A site built from strands and loops poses a mixed chemical problem: a binder must cover nonpolar side chains while leaving the backbone polar groups among them either solvated or hydrogen-bonded. Here the site lay on a bacterial secondary thiamine-phosphate synthase enzyme, and the binder was a helical miniprotein of 71 residues. All structures were computed, and changes in binding were judged from a predicted score for the interface, without laboratory measurement.

Target sequence: MEPMLFKTHGKREILDITDSIQKRLSSRAAGSGICFLNVLHTTAALTTADLDPGTDLDMLDAFEAMVPHLHYRHPHNPEHVPDHILSALIGTAVTIPCSQGQLVLGTWQRIILVELDGPRTRQVVCNFLPLPD

Starting binder sequence: NESEELEKRFKRLFKRAFDIMVKYNSQQAVALFVAIYEWYEKLKNGEGSPEEIKKALDELERIFDKEFGDV

Computed backbone of the complex, before any changes:
């Protein structure tokens, strides 16, 4: 499948991409199987989380606090090393079952794209491994 | 008919693995689903001997039953 493009508008941002992924699967007539998602960047991340109002902001504050202030050795942009660390720590891939065309998610569970160095256009690959008929 | 019987066995195992993935959110079942898929593609593509594919399927079924036999 061709990569999906998501525009972010802030330096740090959480996007709920659940409905976009669901729409992509529906447009390809996906039935039952496994959806593999991967973000193709070292300063963005992909995971699932709840998004009750304010939770996205709480998460961003927590991510900021998790990365220690160290003397980073990156030769070009040492101030961006925390962004790469968070991307690696959170992860860049999720695997979600799809049943009869619908993503199988918990009641509060959303697929989120975490922007760590925006604003940018971010590529997410959506691959589907179908349950054989 | 041997290929058709193997295909039926693969499809049953796929369904069993998929049901576990959905009901229990099991990453072990996801891994088995992918492994089953790799051997199923060999069957569909005519790669390897029927005996090799049958042995692999026998083993996949035994692993599945060991991991999820009570589910």
């Amino acid at each position: 499948m061709e990569p999906m493009l998501f525009k972010t508008h802030g330096k740090r941002e959480i996007l709920d991409i659940t409905d976009s992924i669901q729409k992509r699967l529906s447009s390809r007539a996906a039935g039952s199987g496994i959806c593999f998602l991967n973000v193709l960047h070292t300063t963005a991340a992909l995971t699932t989380a709840d998004l009750d109002p304010g939770t996205d902001l709480d998460m961003l504050d927590a991510f900021e606090a998790m990365v220690p202030h160290l003397h980073y050795r990156h030769p070009h942009n040492p101030e961006h090393v925390p962004d790469h660390i968070l991307s690696a720590l959170i992860g860049t891939a999720v695997t979600i079952p799809c049943s009869q065309g619908q993503l199988v998610l918990g009641t509060w569970q959303r697929i989120i794209l975490v922007e760590l160095d925006g604003p940018r256009t971010r590529q997410v690959v959506c691959n589907f491994l179908p349950l054989p008929d | 008919n041997e290929s058709e019987e193997l295909e039926k066995r693969f499809k049953r195992l796929f369904k069993r693995a998929f049901d576990i993935m959905v009901k229990y959110n099991s990453q072990q079942a996801v891994a088995l689903f992918v492994a089953i898929y790799e051997w199923y593609e060999k069957l569909k593509n005519g790669e390897g001997s029927p005996e090799e594919i049958k042995k692999a399927l026998d083993e996949l079924e035994r692993i599945f039953d060991k991991e999820f036999g009570d589910v």

In the starting model, binder helix 1 faced the target through Lys11, Phe14, Phe18, Met21 and Val22, and helix 2 through Val30, Phe33, Tyr37 and Tyr40. This design was the initial running best, and each variant was made from and compared with the running best of the time.

The first variant, K15S with V34W, was far inferior by the score. Binder Lys15 had only grazed target Leu131, as binder Val34 had target Phe36 and Leu129, yet the variant could not be placed reliably on the target. Tryptophan may have been too bulky beside these strand residues, although neither mutation was tested alone.

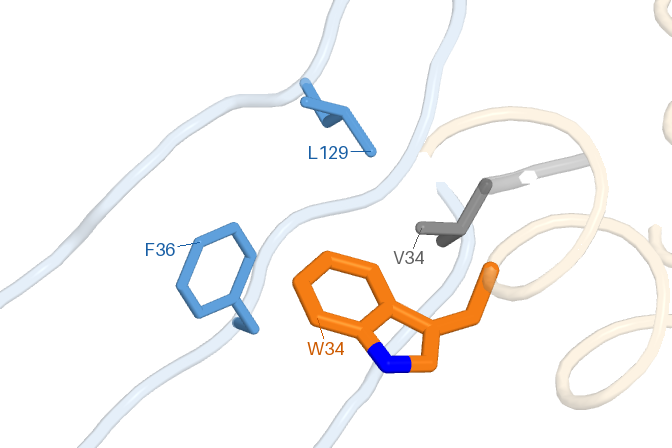
V34W beside target Phe36 and Leu129, with the old side chain in gray, the new one in orange and target residues in blue. The close-ups each come from a single predicted structure, whose polar contacts are dashed; the text goes by what most predictions agree on, which may be fewer bonds.

F14L, in helix 1, was expected to enhance affinity and became the running best. The phenylalanine had rested against target Leu131 and Pro132, whereas leucine touched only Pro132. A smaller hydrophobic side chain may have fitted this loop more comfortably, but the contacts alone did not explain the gain.

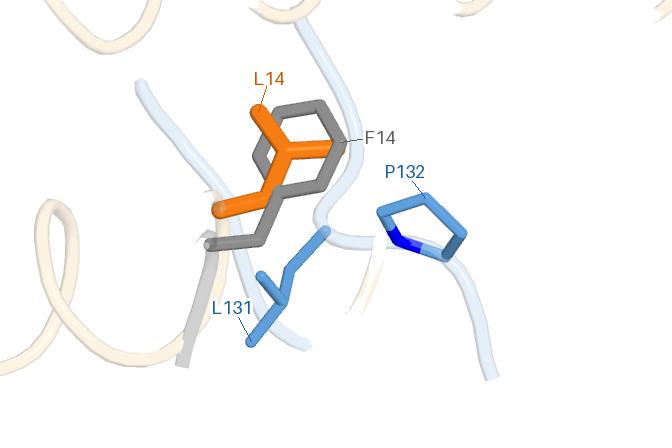
F14L with target Leu131 and Pro132.

Combining the reversion L14F with V22E and Y40R was expected to reduce affinity sharply. Binder Leu14 and Tyr40 had both lain against target Pro132, and binder Val22 against target Pro97; afterwards no dependable complex was predicted. Besides undoing the previous gain, the variant put charges beside nonpolar proline rings, which probably offered little compensation for desolvating them.

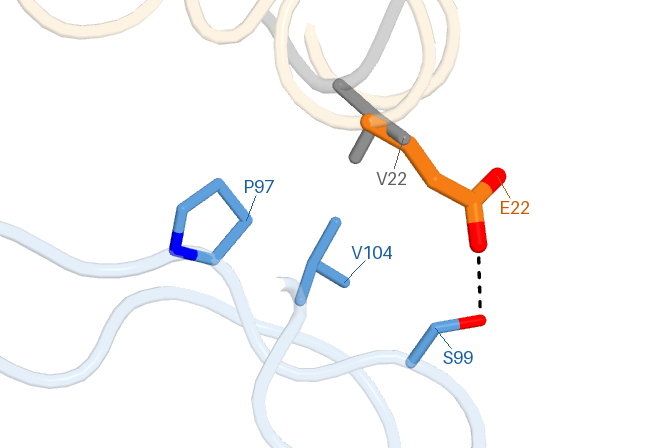
V22E near target Pro97, Ser99 and Val104.

The variant carrying M21L, V30L and F33Y was superior by the score, and all three mutations were carried forward. Binder Leu21 preserved methionine's contacts with target Ile34 and Pro97. On helix 2, Leu30 reached target Ile34 as well as Phe36 and Thr95, which valine had already touched. Binder Tyr33 kept the ring's packing against target Ile34, Leu129 and Leu131 and added hydrogen bonds to the backbone of Leu129, Pro130 and Leu131. Both fuller coverage of the strands and pairing with the backbone plausibly helped, but their shares could not be separated.

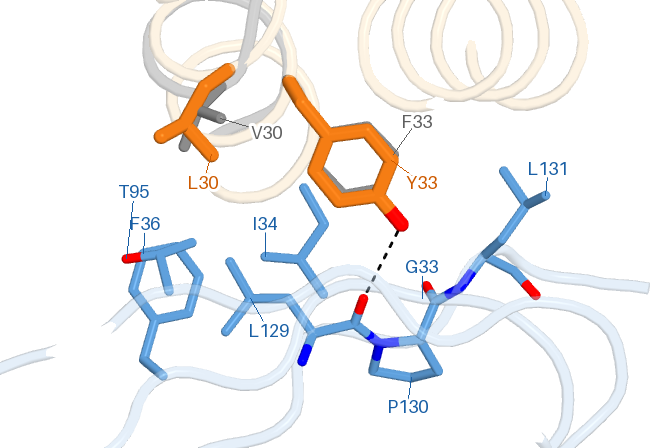
F33Y and V30L among target Ile34, Phe36, Thr95 and Leu129 to Leu131.

Together, F18Y, L21I and Y33F left the score essentially unchanged and were not adopted. Binder residue 33 lost its backbone hydrogen bonds, while binder Tyr18 gained one to the backbone of target Cys98, and binder Tyr37 one to that of target Pro130. Binder residues 18, 21 and 30 also lost touch with target Ser99, Pro97 and Ile34, respectively. The new hydrogen bonds may have offset these losses.

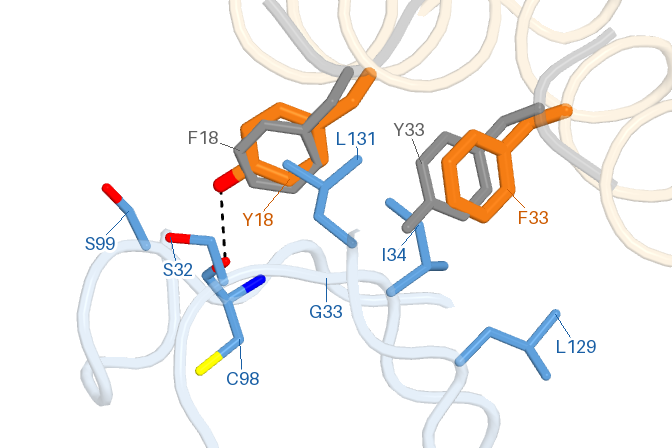
F18Y and Y33F with target residues including Ile34, Cys98, Leu129 and Leu131.

Y33L alone proved greatly inferior by the score. The tyrosine had supplied both packing and backbone hydrogen bonds along target Leu129 to Leu131, and with leucine the binding mode became uncertain. Since phenylalanine had been accommodated here in other designs, loss of the aromatic ring probably mattered beyond loss of the hydroxyl.

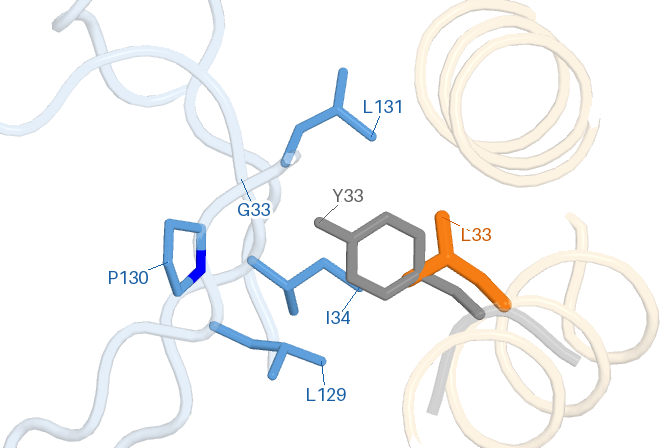
Y33L beside target Gly33, Ile34 and Leu129 to Leu131.

For L30A with Y37K, a large reduction in affinity was expected. Binder Ala30 scarcely reached target Ile34 and no longer covered Phe36 or Thr95. Binder Lys37 still contacted target Pro130 and hydrogen-bonded to its backbone, but lost the tyrosine's contact with Leu129. The added bond apparently could not make up for the nonpolar surface removed from helix 2.

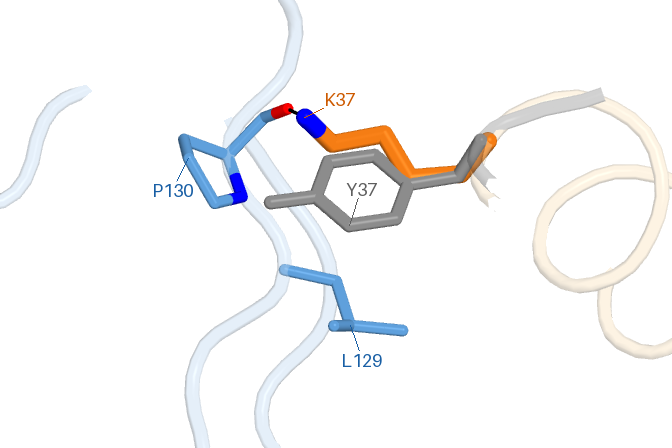
Y37K with target Leu129 and Pro130.

L30F was inferior to the running best by the score. Phenylalanine retained leucine's contacts with target Ile34 and Thr95 but not Phe36. Elsewhere, binder Leu21 lost target Pro97 and binder Phe18 picked up target Cys98, suggesting that the larger, rigid ring shifted the helices on the strand surface.

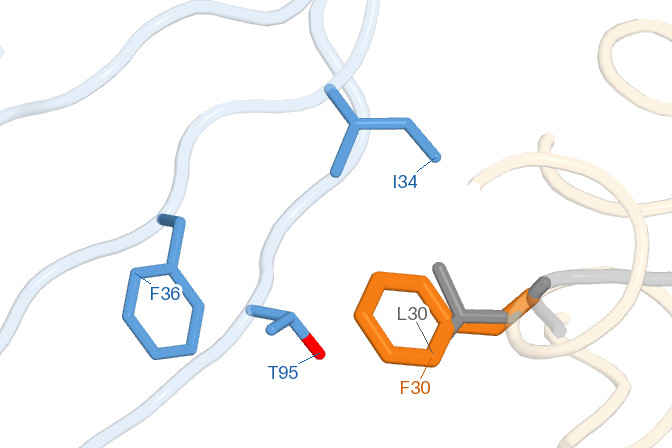
L30F against target Ile34, Phe36 and Thr95.

N1S was expected to leave affinity about the same and was not kept. Neither asparagine nor serine at the binder's amino terminus made a lasting contact with the target, consistent with a neutral exchange outside the interface.

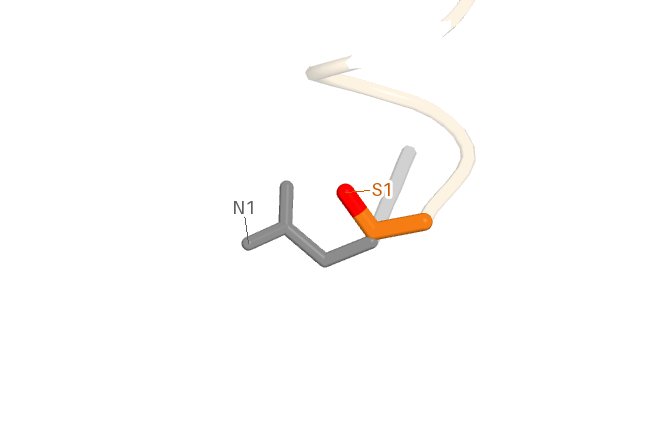
N1S, with no target residue near enough to be drawn.

K11I, in helix 1, was expected to reduce affinity. Isoleucine maintained the contact with target Pro132 but lacked lysine's hydrogen bond to the backbone of Asp133. Lysine probably suited this end of the target because it combined an aliphatic stem for the proline with a terminal hydrogen-bond donor.

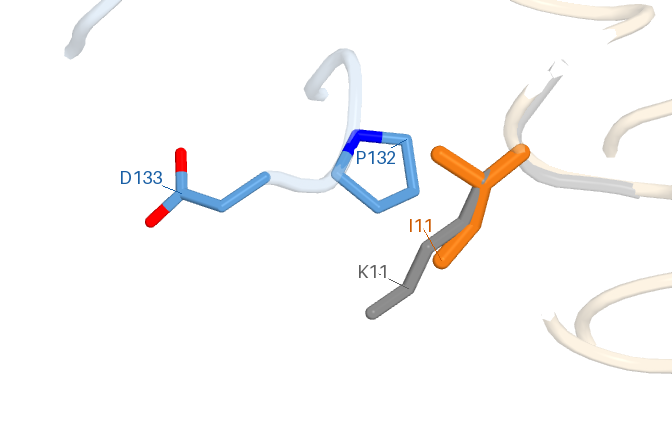
K11I beside target Pro132 and Asp133.

Pairing L21I with Y37F gave a variant superior by the score, which became the running best. Binder Ile21 held target Ile34 but released Pro97, binder Phe37 covered target Leu129 and Pro130 as tyrosine had, and binder Phe18 gained a contact with target Cys98. The hydroxyl at position 37 thus appeared dispensable. The benefit may have come from subtle repacking and could not be assigned to either mutation.

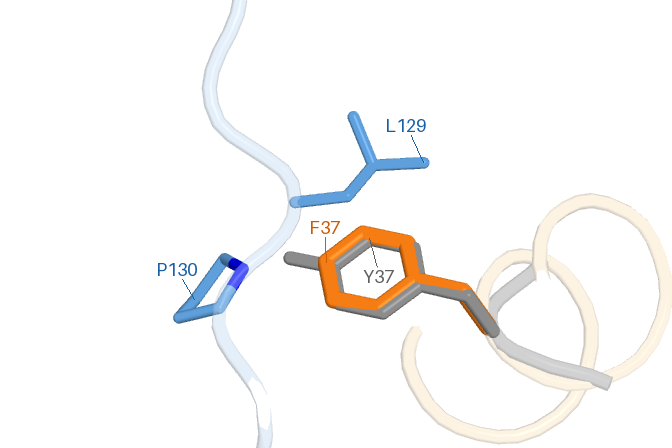
Y37F with target Leu129 and Pro130.

V22L with Y33L was expected to reduce affinity greatly. In the running best, binder Val22 touched target Pro97, and binder Tyr33 lay against target Ile34 and Leu129 while bonding to the nearby backbone. The variant had no well-defined bound arrangement. Y33L had done the same alone, so little could be inferred about leucine at position 22.

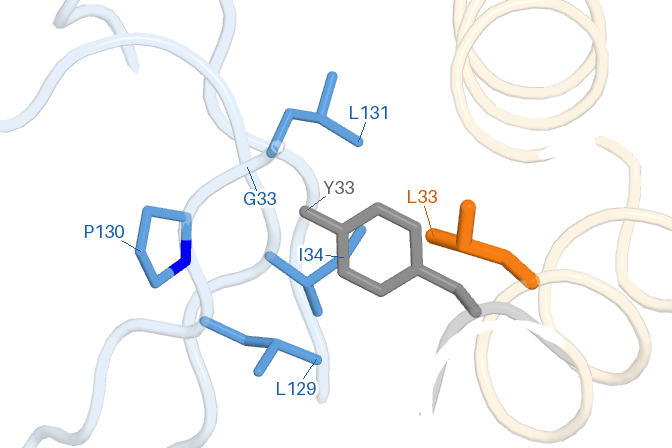
Y33L near target Gly33, Ile34, Leu129, Pro130 and Leu131.

By the score, K15M with F37L was far inferior. Binder Met15 contacted target Leu131 as lysine had, but binder Leu37 kept only target Leu129 and lost Pro130. Binder Phe18 also parted from target Cys98. A branched side chain may have spanned the leucine and proline less well than a flat ring, although removing the charge at position 15 could also have contributed.

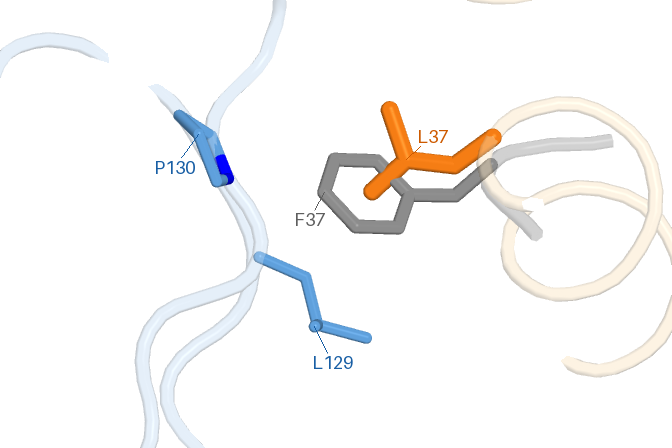
F37L beside target Leu129 and Pro130.

When K15M was combined with F37M, the expected reduction in affinity was again large. Binder Met15 still met target Leu131, but binder Met37 merely brushed target Leu129, Pro130 and Pro132, and binder Tyr33 lost its hydrogen bond to the target's Pro130 backbone. This too suggested a preference for a ring at position 37, with the caveat that both this variant and the previous one carried K15M.

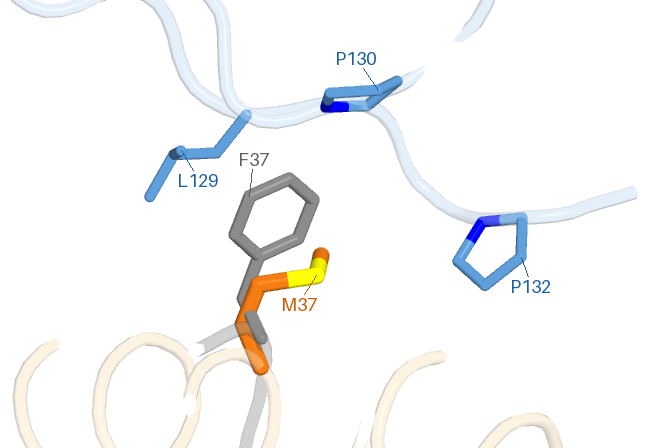
F37M near target Leu129, Pro130 and Pro132.

The helix 2 mutations V34A and Y40H were jointly inferior by the score. Binder Ala34 gave up valine's contact with target Phe36 and only skimmed Leu129, while binder His40 remained against target Pro132. Either the shortened side chain or the smaller, more polar ring could have weakened the nonpolar packing.

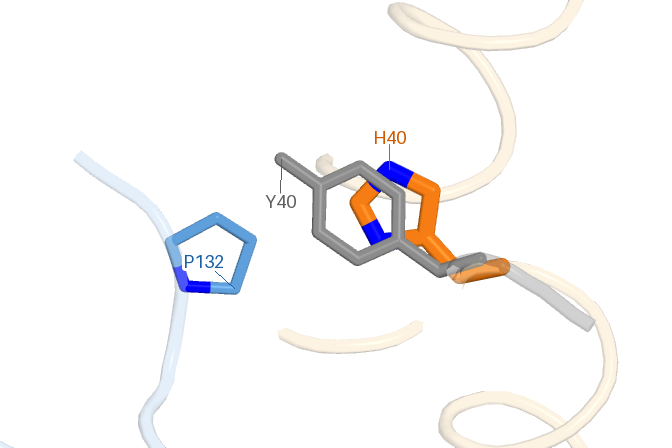
Y40H with target Pro132.

V22F was expected to reduce affinity markedly. The new ring lay against target Val104 instead of Pro97. At the same time, binder Phe18 lost target Cys98 and Ser99, and binder Leu30 lost target Ile34. Extra bulk at this point on helix 1 seemed to lever other interface residues away from their partners.

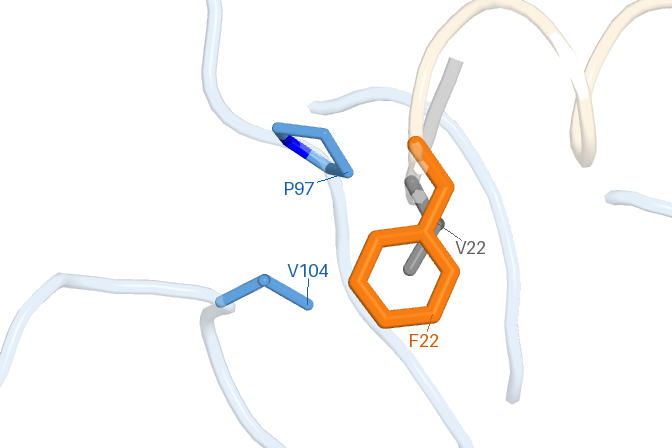
V22F with target Pro97 and Val104.

F18I yielded a variant that was much inferior by the score. Binder Phe18 had bridged target Ser32, Gly33, Ile34, Cys98, Ser99 and Leu131, and with isoleucine no trustworthy placement emerged. A broad ring can lie close over a glycine, and the shorter, β-branched isoleucine probably could not span the same segments.

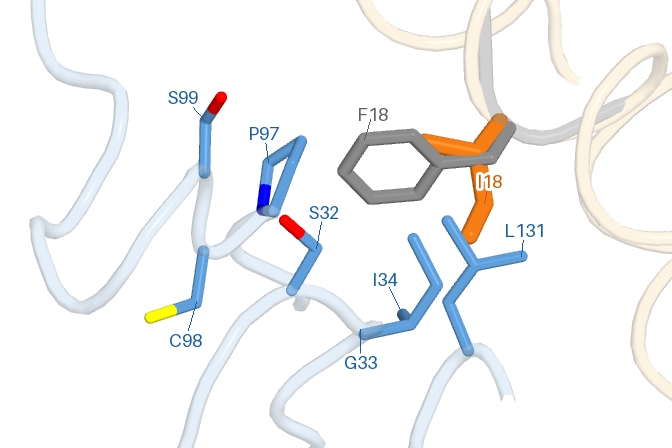
F18I, laid onto the earlier design's pose, with target Ser32 to Ile34, Pro97 to Ser99 and Leu131.

The best design overall was the variant obtained with L21I and Y37F. It differed from the start by F14L, M21I, V30L, F33Y and Y37F, was far superior to it by the score, and had a confidently predicted interface.

Final binder sequence: NESEELEKRFKRLLKRAFDIIVKYNSQQALALYVAIFEWYEKLKNGEGSPEEIKKALDELERIFDKEFGDV

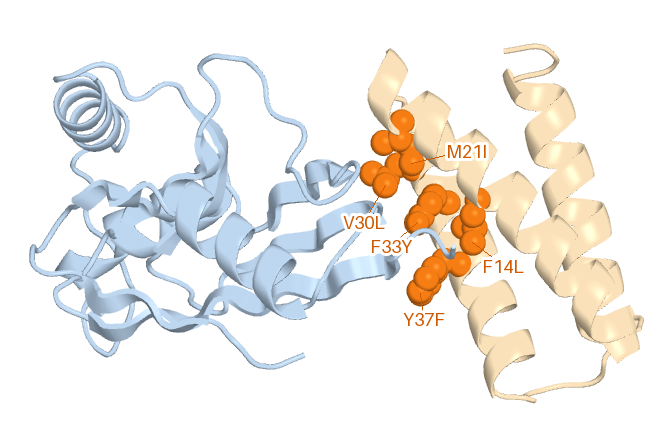
The whole final complex, with the target in pale blue, the binder in pale orange and side chains that differ from the start as orange spheres.

Overall, the predictions favored a binder with an aromatic center: Phe18 over target Gly33 and its surroundings, Tyr33 against target Ile34 and Leu129 with hydrogen bonds to the backbone from Leu129 to Leu131, and Phe37 across target Leu129 and Pro130. Around these they favored aliphatic side chains of moderate size, with binder Leu14 on target Pro132, Ile21 on target Ile34, Val22 on target Pro97, and Leu30 and Val34 by target Phe36. At the target's terminal loop, the preferred design kept binder Lys11 as a donor to the backbone, with Lys15 and Tyr40 providing packing.

Single mutations argued against aliphatic replacements for the rings at binder positions 18 and 33, against phenylalanine at 14, 22 and 30, and against removing the donor at 11. Less directly, the predictions for combined mutations disfavored nonaromatic residues at 37, alanine at 30 or 34, tryptophan at 34, and charged side chains at 22 and 40.